# Shaping a minibinder for an iron-sulfur cluster biosynthesis protein

An aspartate on a surface loop marked one edge of this binding site, within reach of two helices of a 67-residue minibinder. It belonged to the target, an iron-sulfur cluster biosynthesis family protein from Paenibacillus. Every structure and binding effect described here was computed, and none was measured.

Target sequence: MHIQITDLAAQRLTESLNDQPGYFKVFYDMEGCGCNGIVVLLIVDEPAALDEQIETNLVPFYVDPKHQLNLESSMKLDSQANYSAYTLSSDSGVISSNLRLRDARAAAVGTASASDACML

Starting binder: SRDERRIRLVLWFAEQFERNGGRPSEVLLSILRRRLEEVKNGTSPAAKELRSAARELIAKIERAMNQ

Folding the sequences together gives this model.
């Protein structure tokens, strides 16, 4: 399983890290539309222990193995120049033309108890 | 500071490069060269450190690409 990342997409992904370490994870949100899952790109603090690694030409990406059946063996990630969205496609066609990036790192979410929030 | 955070990110990329077996990456080179250009005129200690870290990783990637 491989994702080829374009130069523009790699630059925008790097900028989205906001100069903080983070891991990219492909996530399928099956609750969103009822019949088709909505694929999202997440930034997470750490990949889960059971996440599968996806080889890329930038840094490794990750996917929950229960969702990898929705992905293809060879994919391309491109960036829309005038939007924050990405295009994820494969040899068989477009997987998502409006792939959204969501920063799910603990510092970015900003939700915690008051005593726990001070740690970050 | 912004430069200190950028140093941290460059070092993280260096770690990912090593974890990935030192594989060549044109897009990573492009990113590092752009970061180096952004701080080429900086005089702060952090800007100098950032340039040094970025140059070191660039050299590693270029050697891997020339194998």

In the starting model, the binder's first helix lay across the target loops carrying that aspartate, D19, and the hydrophobic V59. A connecting loop met target E55 and N57, and the second helix followed the target's helix from D7 to T14.

## The first helix and the target's loops

Per the model, the first candidate, R6Q, probably left recognition of the target intact. Glutamine rested against target D19 as arginine had, so a positive charge here seemed dispensable, even though binder R35 also lost its salt bridge to D19. The starting design remained the current lead.

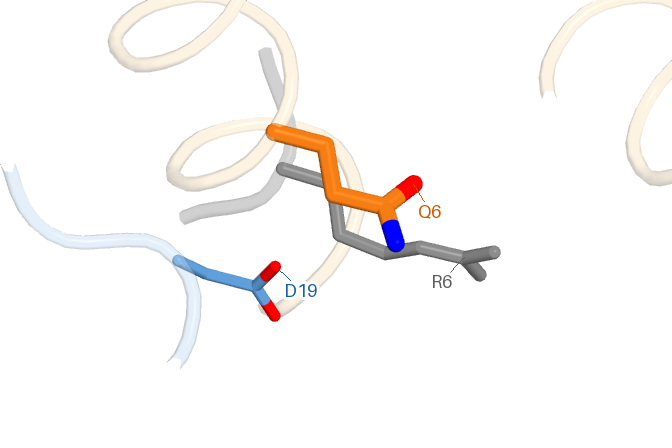
R6Q beside target D19, with the old side chain in gray, the new one in orange and target residues in blue. Only one of the repeated predictions is pictured each time, with dashes for its possible hydrogen bonds; the text goes by what most predictions agree on, which may be fewer bonds.

With N20M, predicted binding went up. Asparagine, at the end of the first helix, had only grazed target Q53 and P60, whereas methionine settled against L58, V59 and P60. A flexible, nonpolar side chain plausibly suited that greasy patch better. Binder R19 also gained a hydrogen bond to target Y62, and this candidate became the current lead.

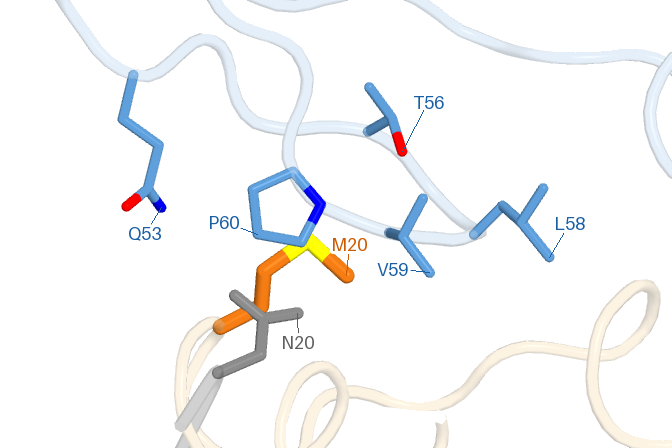
N20M with target Q53, T56, L58, V59 and P60.

Carrying R2I, R5V, R8S and S25I, the binder was severely impaired in predicted binding, and the set was dropped. The arginines had lain near target D19 and P21, while the serine had hydrogen-bonded to the backbone of target N57. The replacements removed both charge and that hydroxyl, but no reliable bound structure emerged to show which loss mattered.

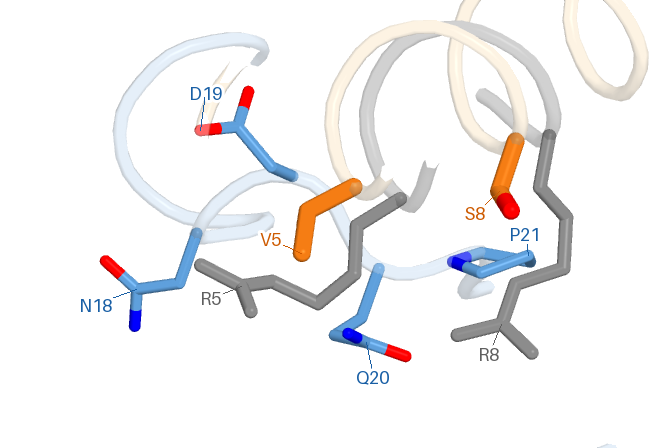
R5V and R8S with target N18, D19, Q20 and P21.

## In and behind the central contact

Where A54L was made, the binder's computed affinity climbed, and the change was kept. Neither alanine nor leucine at this third-helix position held a steady contact with the target. Elsewhere, binder W12 gained a hydrogen bond to target Y23, and binder I31 regained contact with target Q11. The larger side chain may have adjusted how the helices sat together, though that is only an inference.

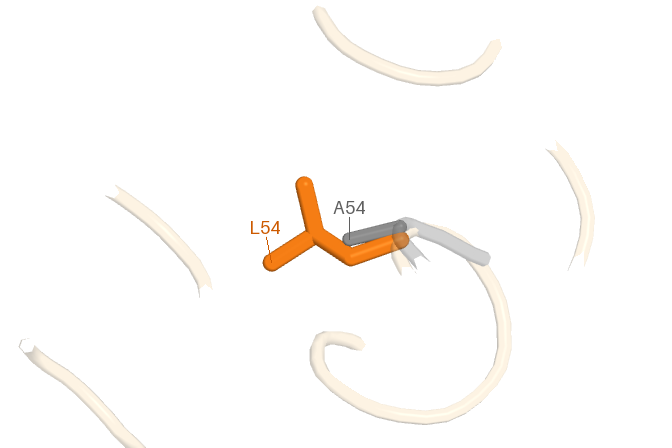
A54L, with no target residue close enough to draw.

Together, R6H, M20L, S25H and V27L rendered the binder far less potent in the model, so none was retained. Each new side chain still reached the target, and H25 even preserved the hydrogen bond to the target's N57 backbone. However, position 6 lost a salt bridge to target D19, binder I31 came away from target Q11 and T14, and binder R34 stopped resting on Q11. Bulkier residues around the connecting loop may have unseated the second helix.

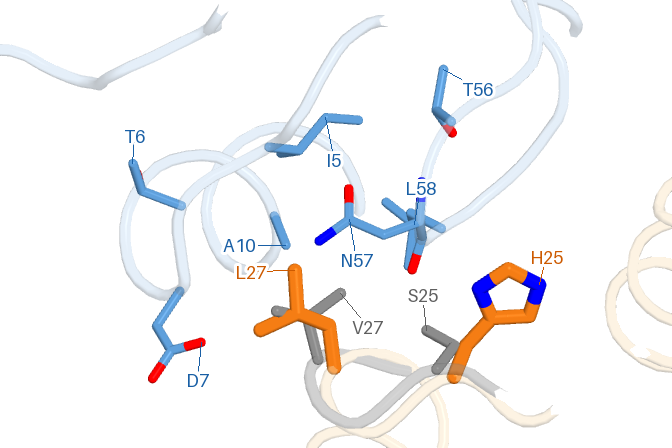
V27L and S25H with target residues including D7, A10, N57 and L58.

According to the model, Q16I probably impaired recognition of the target, and it was set aside. Glutamine in the first helix had touched both target V59 and P60, but isoleucine reached only V59. Binder M20 also lost contact with V59, and binder W12 lost its hydrogen bond to target Y23. A side chain branched close to the backbone may have fitted awkwardly among these neighbors.

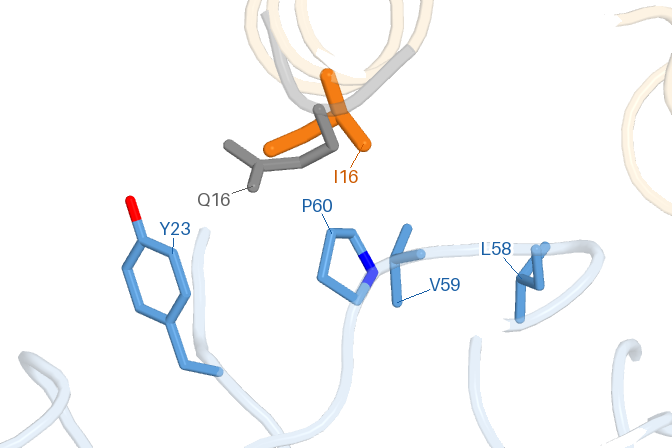
Q16I with target Y23, L58, V59 and P60.

With F13Y, predicted binding stayed put. Tyrosine preserved the first-helix phenylalanine's contacts with target T14 and V59, reached L58 and added a hydrogen bond to T14. That bond may merely have repaid the cost of taking a hydroxyl out of water. The current lead kept phenylalanine.

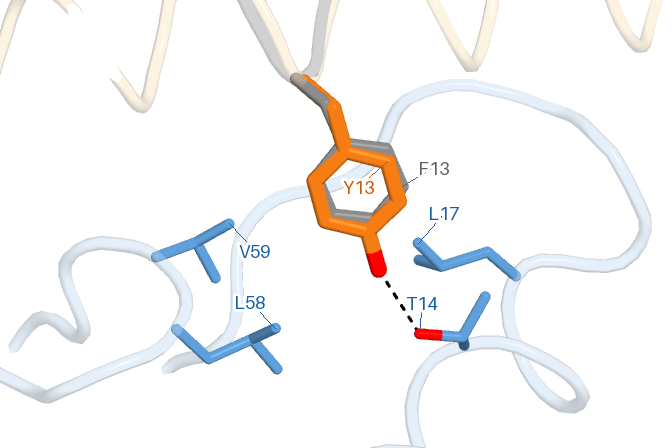
F13Y with target T14, L17, L58 and V59.

Carrying L28G, the binder fell far behind the current lead in predicted binding. Leucine on the second helix had leaned on target L58, which glycine scarcely reached, and binder W12 lost its hold on target Y23. Glycine removes hydrophobic bulk and tends to loosen helices, either of which could explain the result. Leucine stayed.

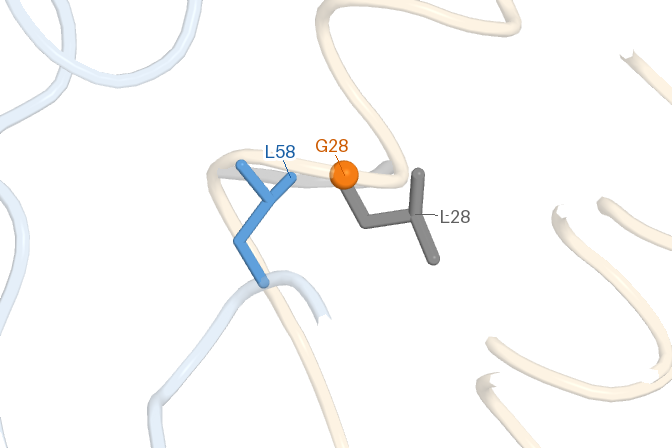
L28G beside target L58.

Where R8W, S25M, S30K and R35K were combined, computed affinity dropped sharply, and the candidate was discarded. Binder R8 and S30 had been marginal contacts, but S25 had bonded to the target's N57 backbone and R35 had paired with target D19. The model could not place this variant with confidence, leaving the cause unresolved.

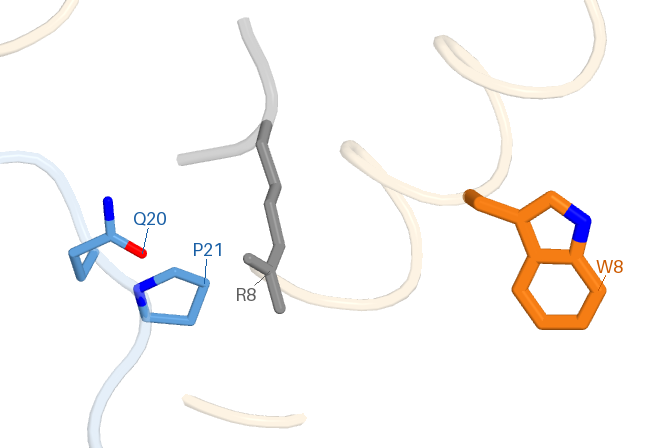
R8W near target Q20 and P21, with the variant laid onto the earlier design's pose.

Q16L rendered the binder much less potent in the prediction and was not kept. Leucine maintained glutamine's contacts with target V59 and P60, yet binder W12 lost both its contact with V59 and its hydrogen bond to target Y23. Both nonpolar replacements at position 16 had now cost that bond, suggesting that glutamine helped hold the nearby tryptophan in position.

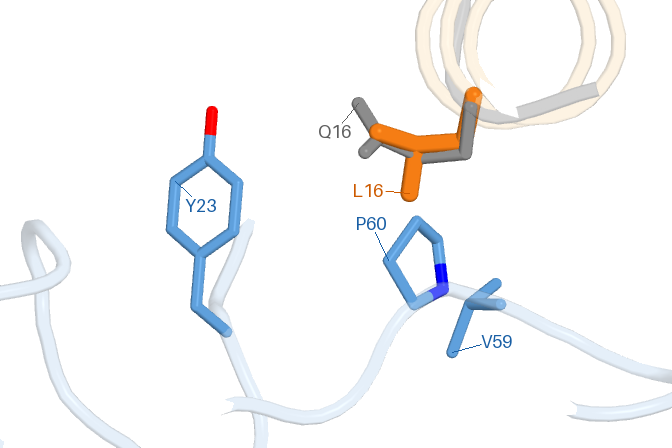
Q16L with target Y23, V59 and P60.

## The second helix and the tryptophan site

Per the model, I31V probably enhanced recognition of the target, and it joined the current lead. Valine, one carbon smaller, touched the same target residues: A10, Q11 and T14. Binder S25 gained packing against target N57 and binder S30 bonded to target D7, while binder V27 gave up target A10, N57 and L58. The trimmed side chain may have let the second helix sit more comfortably.

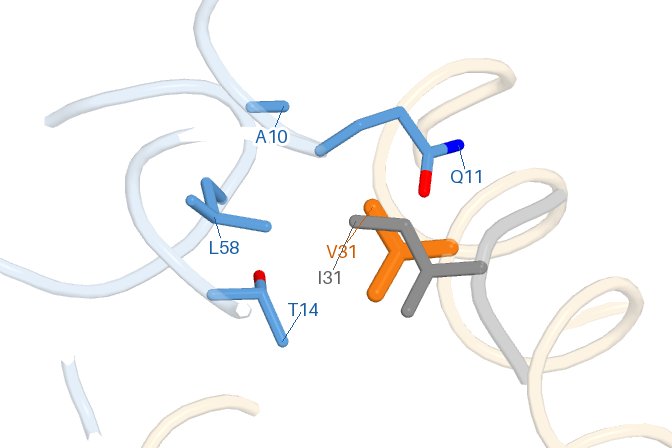
I31V with target A10, Q11, T14 and L58.

With W12M, E15R, V31I and R35M, predicted binding went down steeply, and the set was rejected. Tryptophan had spread across target L17, P21, G22, Y23 and V59, whereas methionine reached only P21 and G22. Position 35 lost its salt bridge to target D19, position 31 reverted to the less favored isoleucine, and position 15 had no stable contact either way. Losing the broad ring was a plausible cause, though it was not isolated.

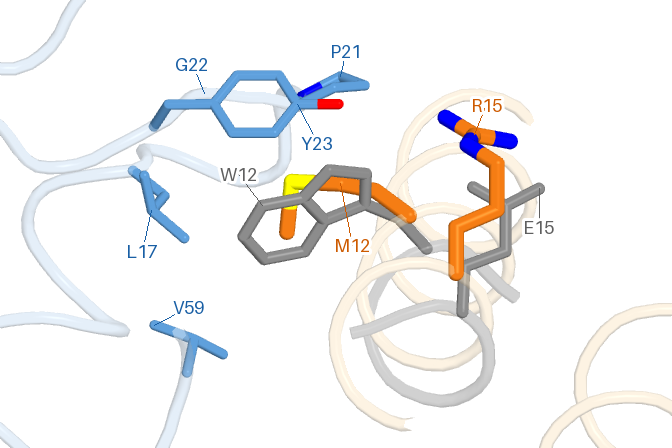
W12M and E15R with target L17, P21, G22, Y23 and V59.

Carrying D3P, E15R, R35M and A53V, the binder improved on the current lead in predicted binding, and all four changes were carried forward. Positions 3, 15 and 53 made no lasting contact with the target. R35M traded the salt bridge to target D19 for a faint touch on T14, while binder F13 gained contact with target L58. These contacts did not clearly explain the gain. Because E15R and R35M were tolerated here, suspicion for the previous drop shifted toward W12M and V31I.

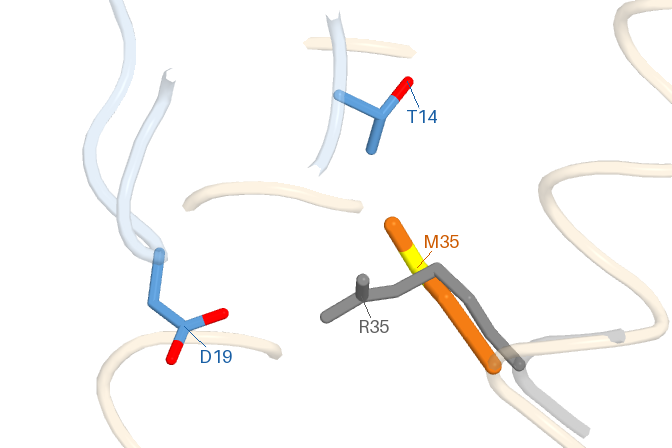
R35M with target T14 and D19.

## The rim and the hydrophobic patch

Where R8Q was made, computed affinity was preserved. Arginine on the first helix had only skimmed target Q20 and P21, and glutamine merely brushed P21, so there was apparently little to gain or lose. The current lead retained arginine.

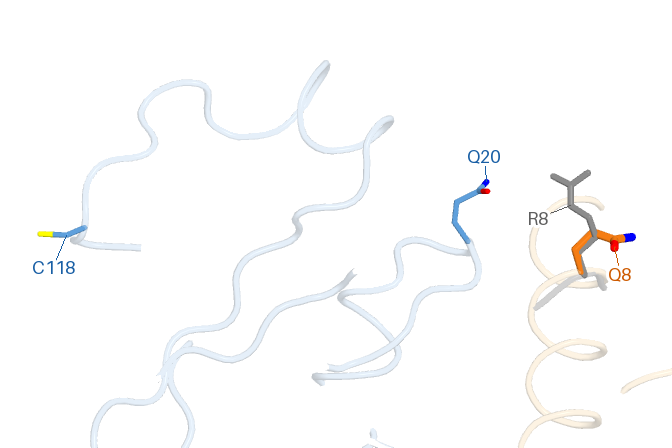
R8Q with target Q20 and C118.

L28I rendered the binder neither more nor less potent in the model and was not adopted. Isoleucine rested on target L58, which leucine by now only grazed, and binder S30 gained a backbone hydrogen bond with target Q11. Set beside the glycine result, this suggested that the position needed hydrophobic bulk but allowed some freedom of shape.

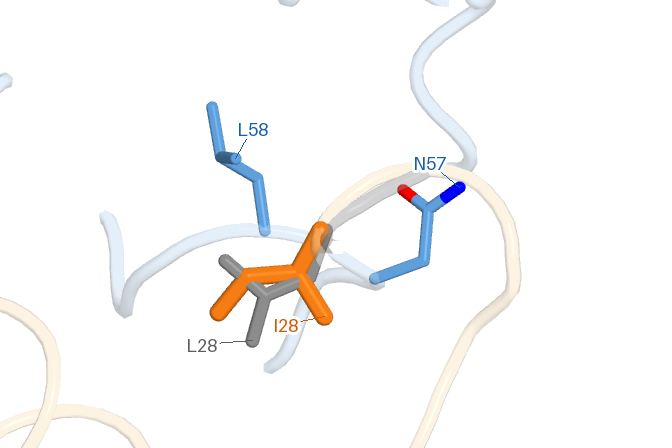
L28I with target N57 and L58.

In the model, R5N probably left recognition of the target undisturbed. Near the start of the first helix, asparagine stayed against target D19 and replaced arginine's salt bridge with a hydrogen bond to target Q20. One polar interaction may have compensated for the other, and the current lead stood.

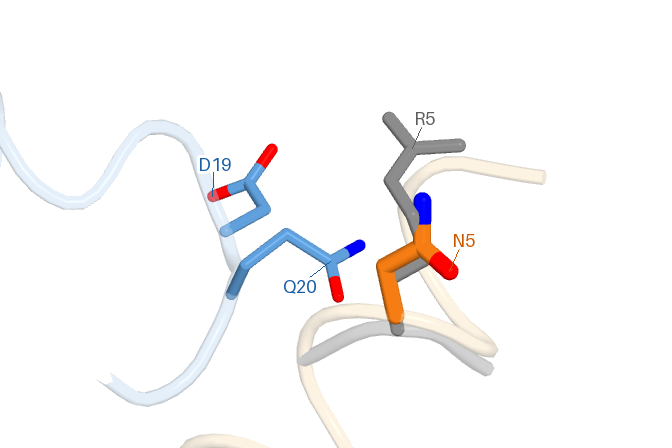
R5N with target D19 and Q20.

With F13H, S25E, L28M and R34S, predicted binding plunged, and the candidate was dropped. Histidine put a more polar ring where phenylalanine had met target T14, L58 and V59, and glutamate replaced the small serine beside target N57. Methionine altered a light contact with target L58, while position 34 lost the long side chain that had reached target Q11. Without a dependable model of the complex, no single change could be blamed.

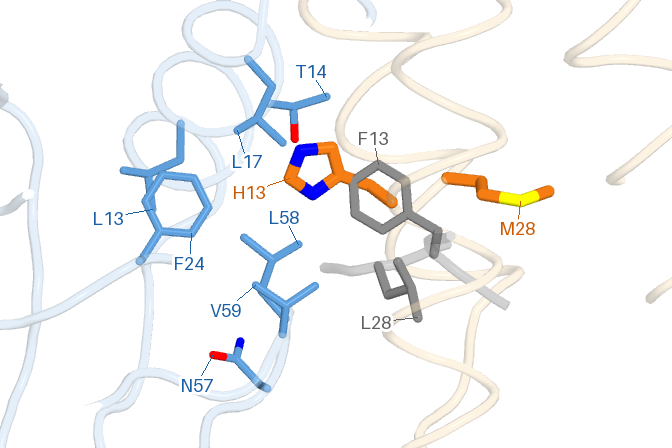
F13H and L28M with target residues including T14, L17, L58 and V59.

Carrying N41D, the binder was essentially unchanged in predicted binding. This loop position had no steady contact with the target before or after, so the added negative charge presumably had little to act on. Asparagine stayed.

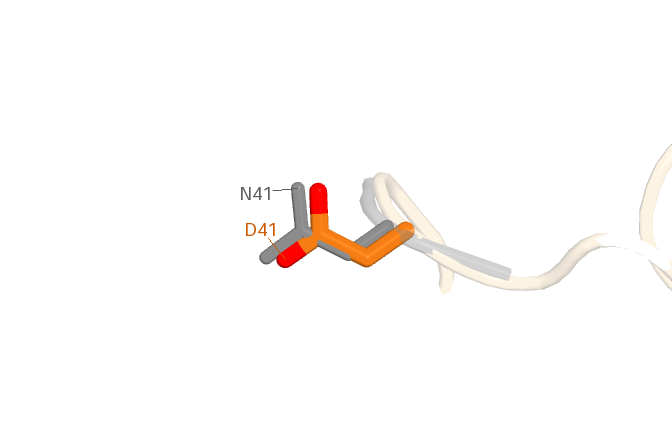
N41D, with no target residue near enough to show.

## The whole interface

The best design combined N20M, A54L and I31V with the group D3P, E15R, R35M and A53V. It was predicted to bind far better than the starting binder, with a confidently modelled interface.

Final binder: SRPERRIRLVLWFARQFERMGGRPSEVLLSVLRRMLEEVKNGTSPAAKELRSVLRELIAKIERAMNQ

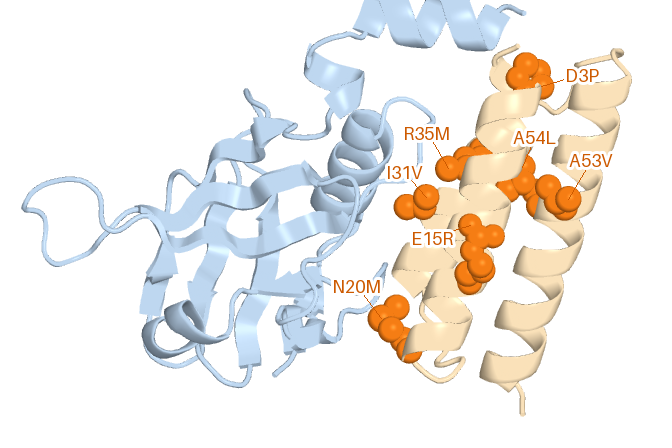
The final complex, with the target in pale blue, the binder in pale orange and side chains that differ from the start as orange spheres.

The predictions favored nonpolar cover for the target's L58, V59 and P60, supplied by methionine at binder position 20, phenylalanine or tyrosine at 13, and leucine or isoleucine at 28. They also favored the broad W12 ring against target P21 through Y23, glutamine beside it at 16, and a compact valine at 31 facing the target's helix. Leucine at 54 helped from outside the interface.

Around the edge, the favored design set R2, R5 and R6 against target D19, R23 against target E55, and S25 against the target's N57 backbone. Binder positions 5 and 6 each accepted a neutral polar residue on their own. The predictions argued against glycine at 28 and against isoleucine or leucine at 16. Replacing W12 or S25, or removing several first-helix arginines at once, also looked risky, although those changes were only ever tried alongside others.